Mutations in a minibinder against a bacterial phospholipase D family protein

The site on this bacterial phospholipase D family protein poses a problem of mixed chemistry. Its strands, helices and loops place nonpolar side chains next to charged and polar groups, so a binder has to cover greasy surface without stranding those groups away from water and hydrogen-bonding partners. All structures and binding outcomes described here are computed, with no affinity measurements behind them.

Target sequence: MRKKSIHVAAYSFTSKPIATALYMASIRGVDVKVIADKKSNSGKYSAVNYLANHNVPVRLNGNYPIFHHKFMVIDGVSLETGSFNYSAAAASKNAENVLLLWNVPQIAANYDNEWNKLWNEATLIKPNY

Starting binder, 63 residues: MTDREKRERKLRRILNKIKNAGAEIFYKKGQIIIKRDITGKEYIDFIEFFILMPDFPDIIEEV

Predicted structure:
Amino acid sequence: MRKKSIHVAAYSFTSKPIATALYMASIRGVDVKVIADKKSNSGKYSAVNYLANHNVPVRLNGNYPIFHHKFMVIDGVSLETGSFNYSAAAASKNAENVLLLWNVPQIAANYDNEWNKLWNEATLIKPNY
Amino acid sequence: MTDREKRERKLRRILNKIKNAGAEIFYKKGQIIIKRDITGKEYIDFIEFFILMPDFPDIIEEV
Repeated sequence: MRKKSIHVAAYSFTSKPIATALYMASIRGVDVKVIADKKSNSGKYSAVNYLANHNVPVRLNGNYPIFHHKFMVIDGVSLETGSFNYSAAAASKNAENVLLLWNVPQIAANYDNEWNKLWNEATLIKPNY
Repeated sequence: MTDREKRERKLRRILNKIKNAGAEIFYKKGQIIIKRDITGKEYIDFIEFFILMPDFPDIIEEV
């Protein structure tokens, strides 16, 4: 039985395509939850309000100087991680990398355990219509 | 076209983009190792692929 979940840890989250994909997954029944850095997502270009307004649980973690994670755990067994923010970086000139591990539960579970700790200490965003 | 058929078509299009961009994808019992030195546009495609692919296990097995 597939456990449908997407757990996101983000620094700056401004990517509309990614936010839309997460929302669409949530309306298909996927349990989508997002943690984002508090300070870097206080502006109008952040996608966190879009997600919260679409009933995707979002929490802000401001307990660190920078919440600098950039990873996504799917179903507790698959992991995406890397240097790239979930931002509109279409013209990026930075050297970046991404790693995508499909069905590697030992590694994904370690990330998901950390994700849960970070989620439990974060503050929920209420919808702002 | 159904919503599922639209998502499948999108997934296949993104997969072809990832392959054409020279990403190394290793499907050995469901494991994937993905490209370094990725552009911002390719990154968005990778994330959308990652979000979509659990719903289409047959496509994953093709790769």

The starting binder meets the target mainly through its second helix, with further contacts from its second strand. Every mutation is in the binder, and each candidate is built on and compared with the working design, the best one up to that point.

The first candidate is F46M/P54V, both in the second helix. Binder F46 rests on target V98, and binder P54 on target I74 and W102. Under F46M/P54V, the predicted affinity hardly moves. M46 keeps target V98 and adds L100, while V54 trades target W102 for K4 and I6 and keeps I74. Elsewhere, binder I47 gains target M72, binder F50 gains target W102, and binder I38 loses target F84. The nonpolar packing seems to be redistributed without net benefit, and the starting binder remains the working design.

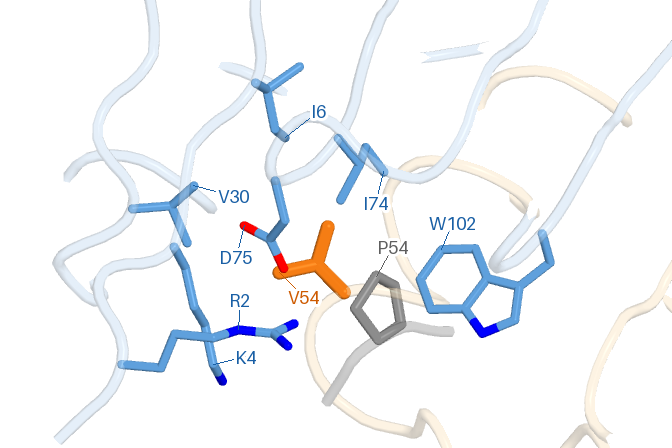
P54V with target K4, I6, I74 and W102, showing the old side chain in gray, the new one in orange and target residues in blue. These views use one predicted model apiece and draw its polar contacts as dashes; the discussion ignores those that don't recur across predictions.

R7E reverses a charge in the first helix, where binder R7 lies against the similarly charged target R28. The R7E variant's predicted affinity is roughly maintained. Its placement on the target is uncertain, so no salt bridge can be claimed. An apparently sensible charge swap yields no evident gain and is not kept.

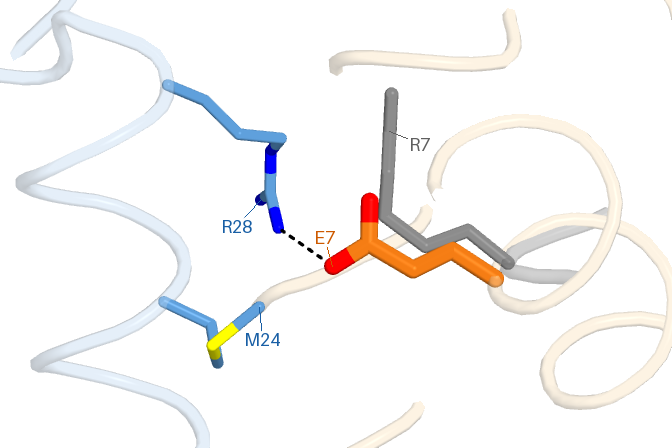
R7E with target M24 and R28.

I51R/D55S alters the second helix. Binder I51 sits among target I6, A21, L22 and M72, and binder D55 forms salt bridges with target R2 and R28. Once I51R/D55S is introduced, the modelled interaction weakens, and the binder has no reliable orientation. Putting a charge in a nonpolar patch and removing ion pairs could each be costly, but their effects cannot be separated here.

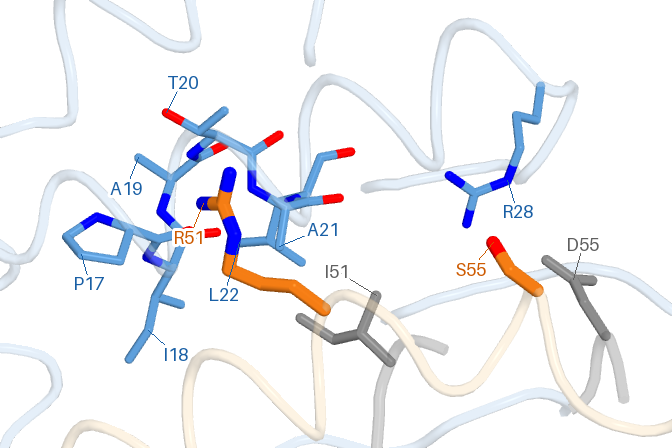
I51R/D55S laid onto the earlier design's pose, with target I18, A21, L22 and R28.

E48Y/D55S pairs the same serine substitution with a change at binder E48, a second-helix residue that only grazes target P17. Under E48Y/D55S, predicted affinity moves downward, again without a trustworthy model of the complex. The shared D55S makes the lost salt bridges a plausible cause, although the tyrosine may also contribute.

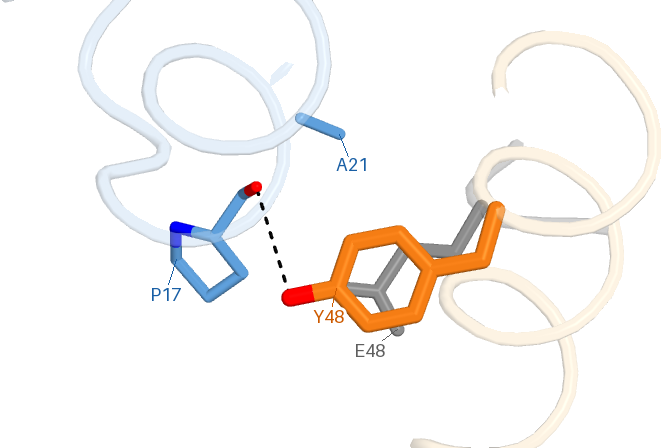
E48Y with target P17 and A21.

I47K changes a second-helix residue that contacts target I18, E80 and Y86. The I47K variant's computed affinity decreases, and its binding geometry is unresolved. Lysine might in principle pair with target E80, but the result suggests that this largely nonpolar setting is better filled by a hydrophobic side chain.

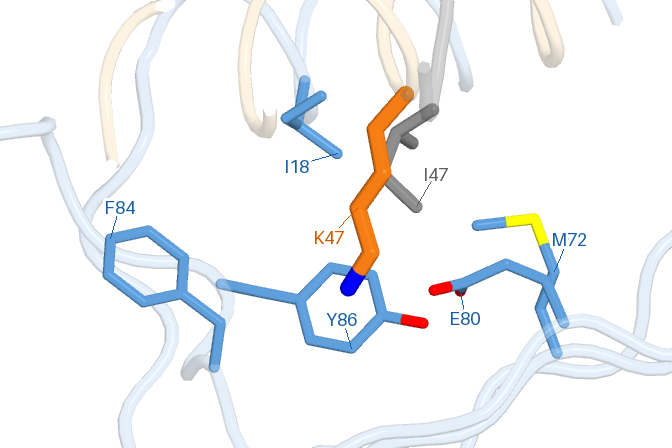
I47K with target I18, M72, E80, F84 and Y86.

I33T/E48W combines strand and helix mutations. Binder I33 lightly brushes target L99 and L100, and binder E48 is at the fringe of target P17. With I33T/E48W introduced, the predicted interaction weakens. No dependable contacts can be assigned. Lost hydrophobic character on the strand or an ill-fitting indole ring could be responsible.

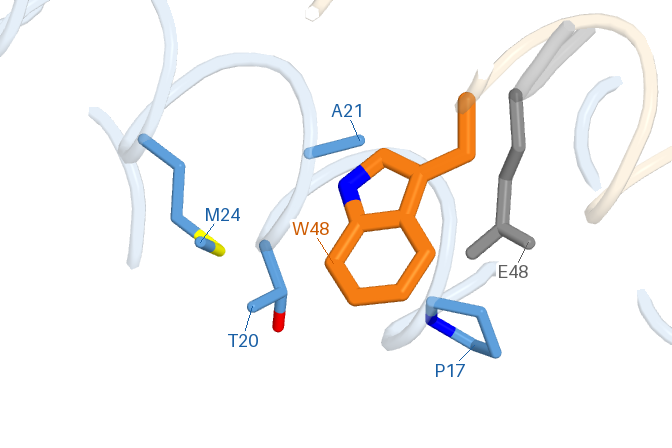
E48W with target P17, T20, A21 and M24.

G30A/E48P changes binder G30, a loop residue just within reach of target W102, together with the same peripheral glutamate. Under G30A/E48P, predicted affinity moves downward, and the pose is uncertain. Proline may disrupt the helix, and alanine may restrict a loop that needs glycine's flexibility. Every replacement of binder E48 has come with another mutation, so that position cannot be blamed alone.

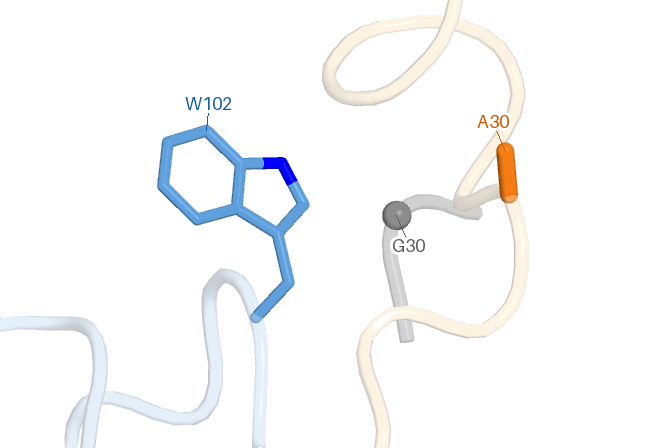
G30A laid onto the earlier design's pose, with target W102.

D3S/Q31F involves marginal contacts: binder D3, in the first helix, skims target R28, and binder Q31, in the second strand, skims target W102 and V104. The variant's predicted affinity is about maintained. Without a well-defined pose, there is no evidence that the phenylalanine finds useful packing. The working design is still the starting binder.

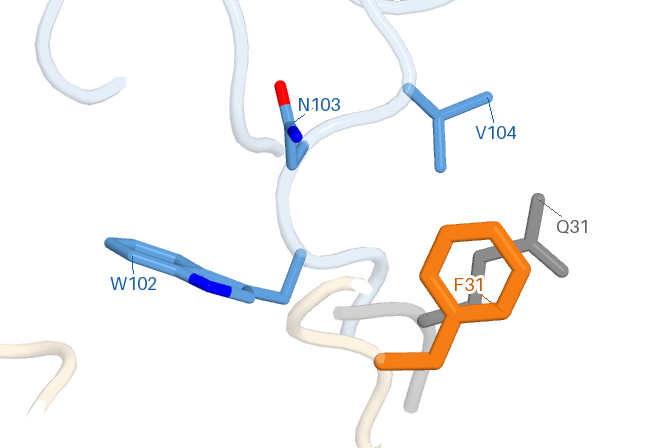
Q31F laid onto the earlier design's pose, with target W102, N103 and V104.

I32L/P54I changes binder I32, which lies on target L100, and binder P54, which lies on target I74 and W102. Once I32L/P54I is introduced, the modelled interaction strengthens. The backbone of L32 hydrogen-bonds to that of target W102. I54 packs against target K4, I6, V30 and I74 and makes a backbone hydrogen bond to K4. Binder G30 and Q31 gain hydrogen bonds to target N103, with Q31 also packing there, while binder I38 loses target F84 and binder Y43 loses target Y86. Better strand pairing and fuller nonpolar packing are both plausible causes. Valine at position 54 gave no gain alongside F46M, so removing proline is no guarantee, and neither mutation earns sole credit. Both enter the working design.

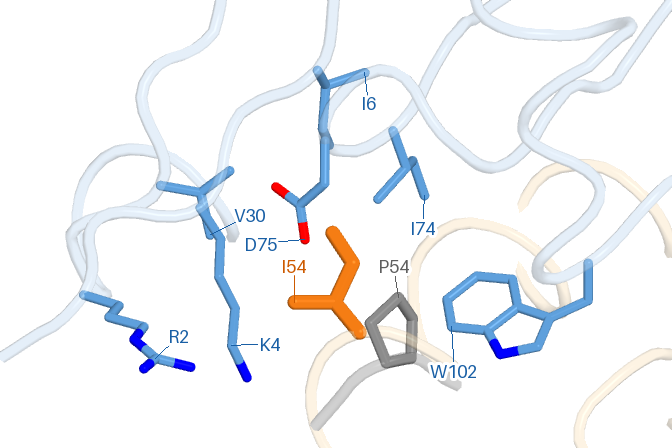
P54I with target K4, I6, V30, I74 and W102.

R7Q/M53I neutralizes the binder arginine beside target R28 and replaces binder M53, which leans on target W102 from the second helix. Under R7Q/M53I, predicted affinity moves downward, and the complex cannot be modelled with confidence. Branched isoleucine may fit the tryptophan less well than flexible methionine, but the glutamine could equally be at fault.

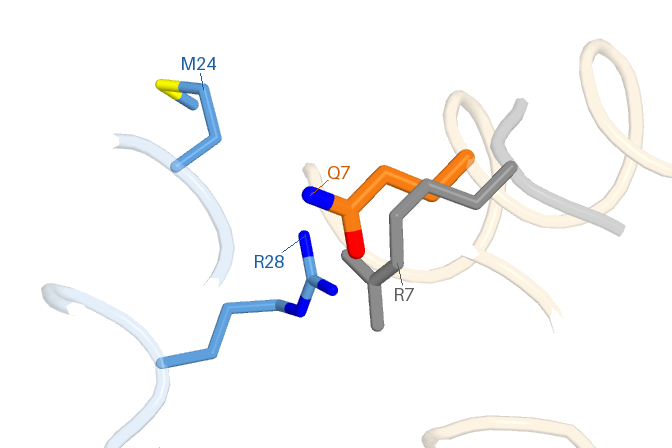
R7Q with target M24 and R28.

L32I/T39S restores the original residue at binder position 32, whose backbone now pairs with target W102, and trims binder T39, which touches target K93. The L32I/T39S variant's predicted affinity decreases. I32 makes only glancing contact with target L100 and L101, and S39 with target N94. Backbone hydrogen bonds from binder G30 to target N103 and from binder G40 to target S92 and N94 disappear. These conservative changes appear to loosen both ends of the strand, which is consistent with a role for L32 without isolating it.

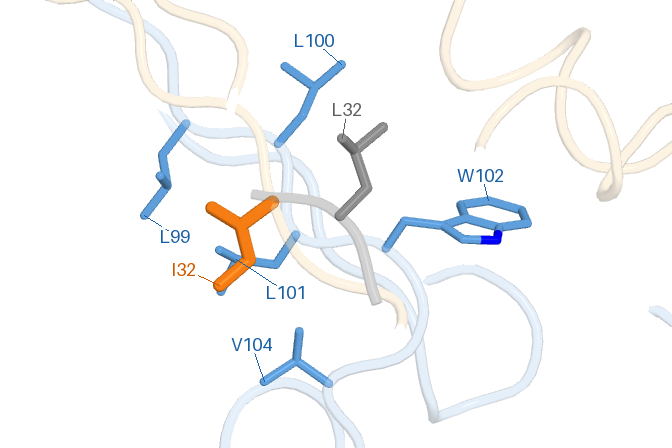
L32I with target L99, L100, L101, W102 and V104.

D37T changes a second-strand residue that has only faint contact with target E96 and N97. Once D37T is introduced, the computed interaction weakens. T37 is just as peripheral, near target A95 and E96, but binder G30 and G40 lose their hydrogen bonds to target N103 and N94, respectively, and binder T39 leaves target K93. Threonine generally suits strands, yet here it may shift the pairing; its own contacts do not explain the loss.

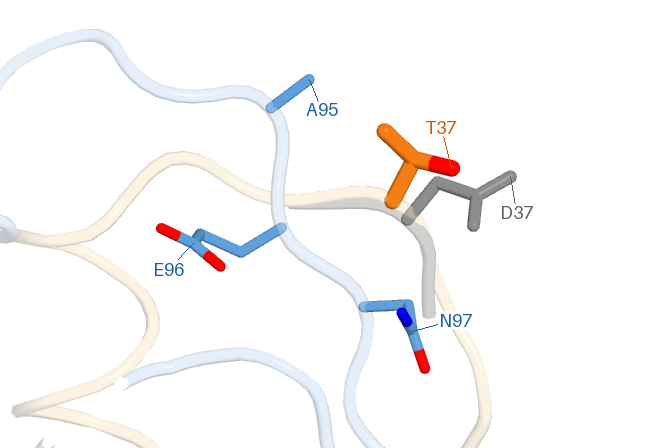
D37T with target A95, E96 and N97.

G30H/F50M alters binder G30, whose backbone bonds to target N103, and binder F50, which nestles among target M72, I74, S78, L79, E80, L100 and W102. Under G30H/F50M, predicted affinity moves downward. H30 preserves the backbone bond, but M50 no longer reaches target S78, L79 or W102. Binder I51 gains target A21, while binder Q31, T39 and G40 lose contacts with target N103, K93 and S92, respectively. Methionine probably fills the pocket less completely than the ring, although the histidine may share the cost.

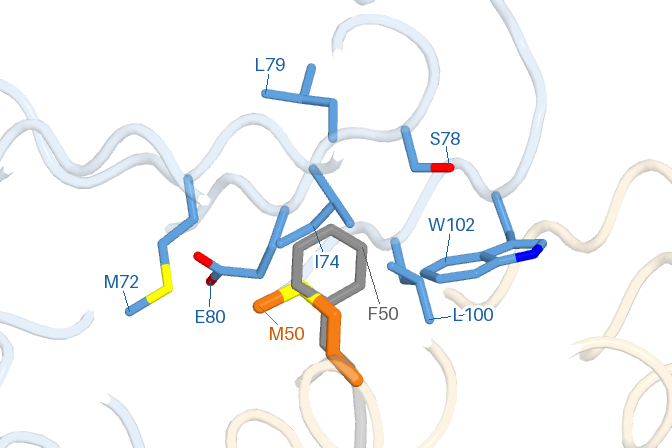
F50M with target M72, I74, S78, L79, E80, L100 and W102.

R7V puts a small nonpolar residue in place of the binder arginine that lies against target R28. The R7V variant's predicted affinity decreases. V7 has no persistent target contact, and new packing of binder F46 on target L100 and binder D55 on target R28 does not compensate. Since glutamate, glutamine and valine all appear in candidates that fail to improve, the like-charge pairing seems not to be limiting, and arginine's long chain may supply useful contact.

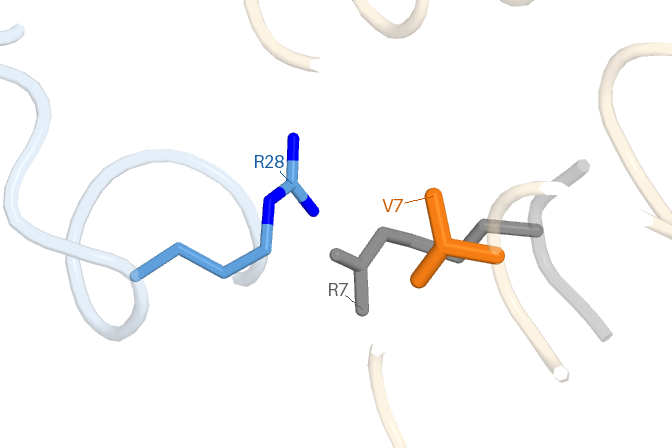
R7V with target R28.

Q31Y replaces a binder glutamine that packs against target N103 and hydrogen-bonds to its backbone. Once Q31Y is introduced, the predicted interaction weakens. Y31 lies on target V104 instead, and binder I51 gains target A21, but the backbone bonds of binder G30, L32 and I34 to target N103, W102 and L100, respectively, are lost. The ring probably unsettles the strand pairing. Phenylalanine here, with D3S, was roughly neutral in the starting binder, which lacked the bonds to target N103 and W102 and so may have had less to lose.

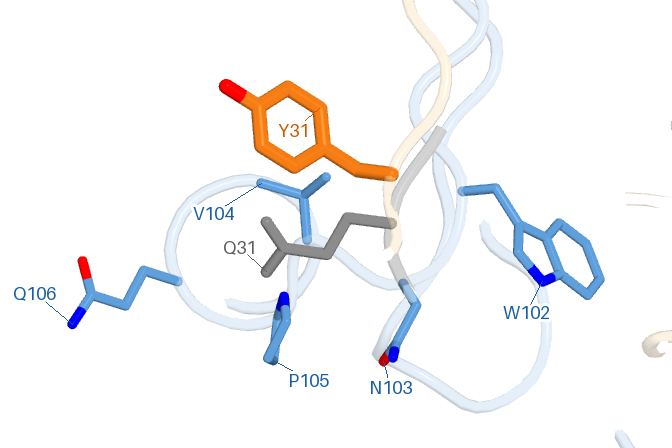
Q31Y with target W102, N103, V104 and P105.

R36A shortens a second-strand residue whose backbone pairs with that of target V98. Under R36A, predicted affinity moves sharply upward. A36 keeps the same backbone bond, while binder Q31, I47 and I60 lose packing on target N103, Y86 and W102, respectively. The contacts do not explain the gain. One possibility is that the long, charged side chain hinders strand pairing without contributing a contact of its own. R36A joins the working design.

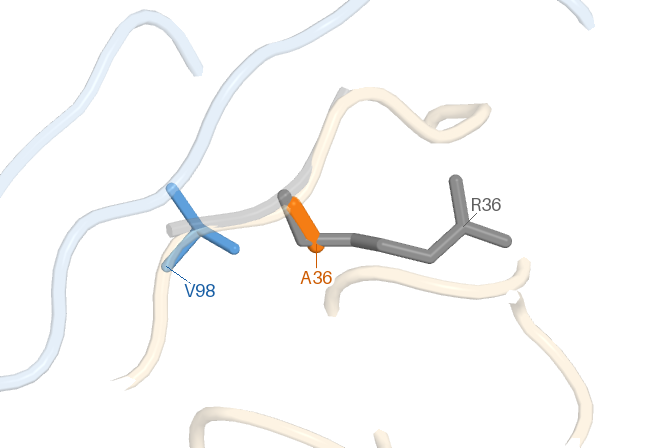
R36A with target V98.

F50Y/M53T adds a hydroxyl to the binder ring in the pocket around target M72, I74 and L100, and shortens binder M53 on target W102. The F50Y/M53T variant's predicted affinity decreases. Y50 hydrogen-bonds to the target backbone at M72, I74, S78 and L79 but loses W102, which T53 still touches. Binder F46, I47 and I51 gain packing, whereas binder I34, I38 and K41 lose it on target L100, E96 and S92, respectively. The new bonds may not repay the cost of burying a hydroxyl, though the threonine could also be responsible. Neither mutation is kept.

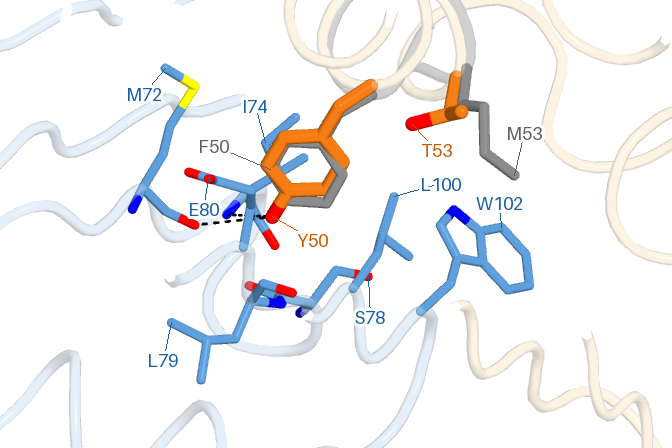
F50Y/M53T with target M72, I74, S78, L79, E80, L100 and W102.

The best design overall is I32L/R36A/P54I. It is predicted to bind far better than the starting binder, and its interface is modelled with confidence.

Final binder: MTDREKRERKLRRILNKIKNAGAEIFYKKGQLIIKADITGKEYIDFIEFFILMIDFPDIIEEV

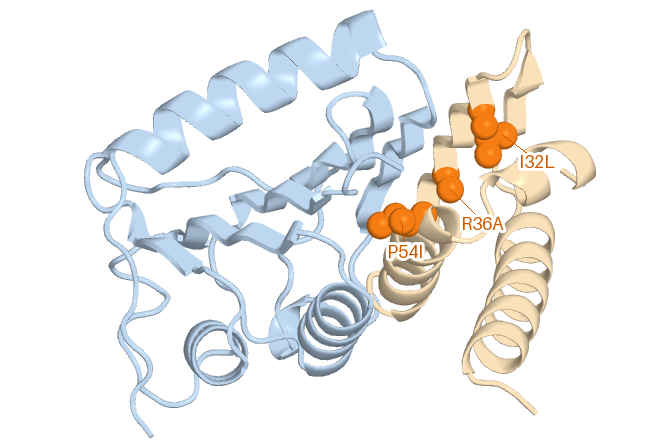
The whole final complex, with the target in pale blue, the binder in pale orange and side chains that differ from the start as orange spheres.

The predictions favor a binder that pairs a strand with this target and lays a hydrophobic helix beside it. The backbones of binder L32, I34, A36 and I38 pair with target W102, L100, V98 and E96, respectively, with binder G30 and Q31 bonded to target N103 at one end and binder G40 and K41 to target S92 at the other. Along this stretch, the models prefer alanine to arginine at 36, glutamine to tyrosine at 31 and aspartate to threonine at 37. Leucine at 32 is favored together with isoleucine at 54.

On the helix, the favored design keeps phenylalanine at 50 in the pocket by target M72 and I74, nonpolar side chains at 47, 51 and 54, and methionine at 53 against target W102. Binder Y43 hydrogen-bonds to target E80, and binder D55 pairs with target R28, though the support for most of these positions comes from contacts or paired mutations. The predictions argue against adding charge to the nonpolar face, and they give no encouragement to bulky rings or proline at 48, or to replacing binder R7 merely because it lies near a like charge.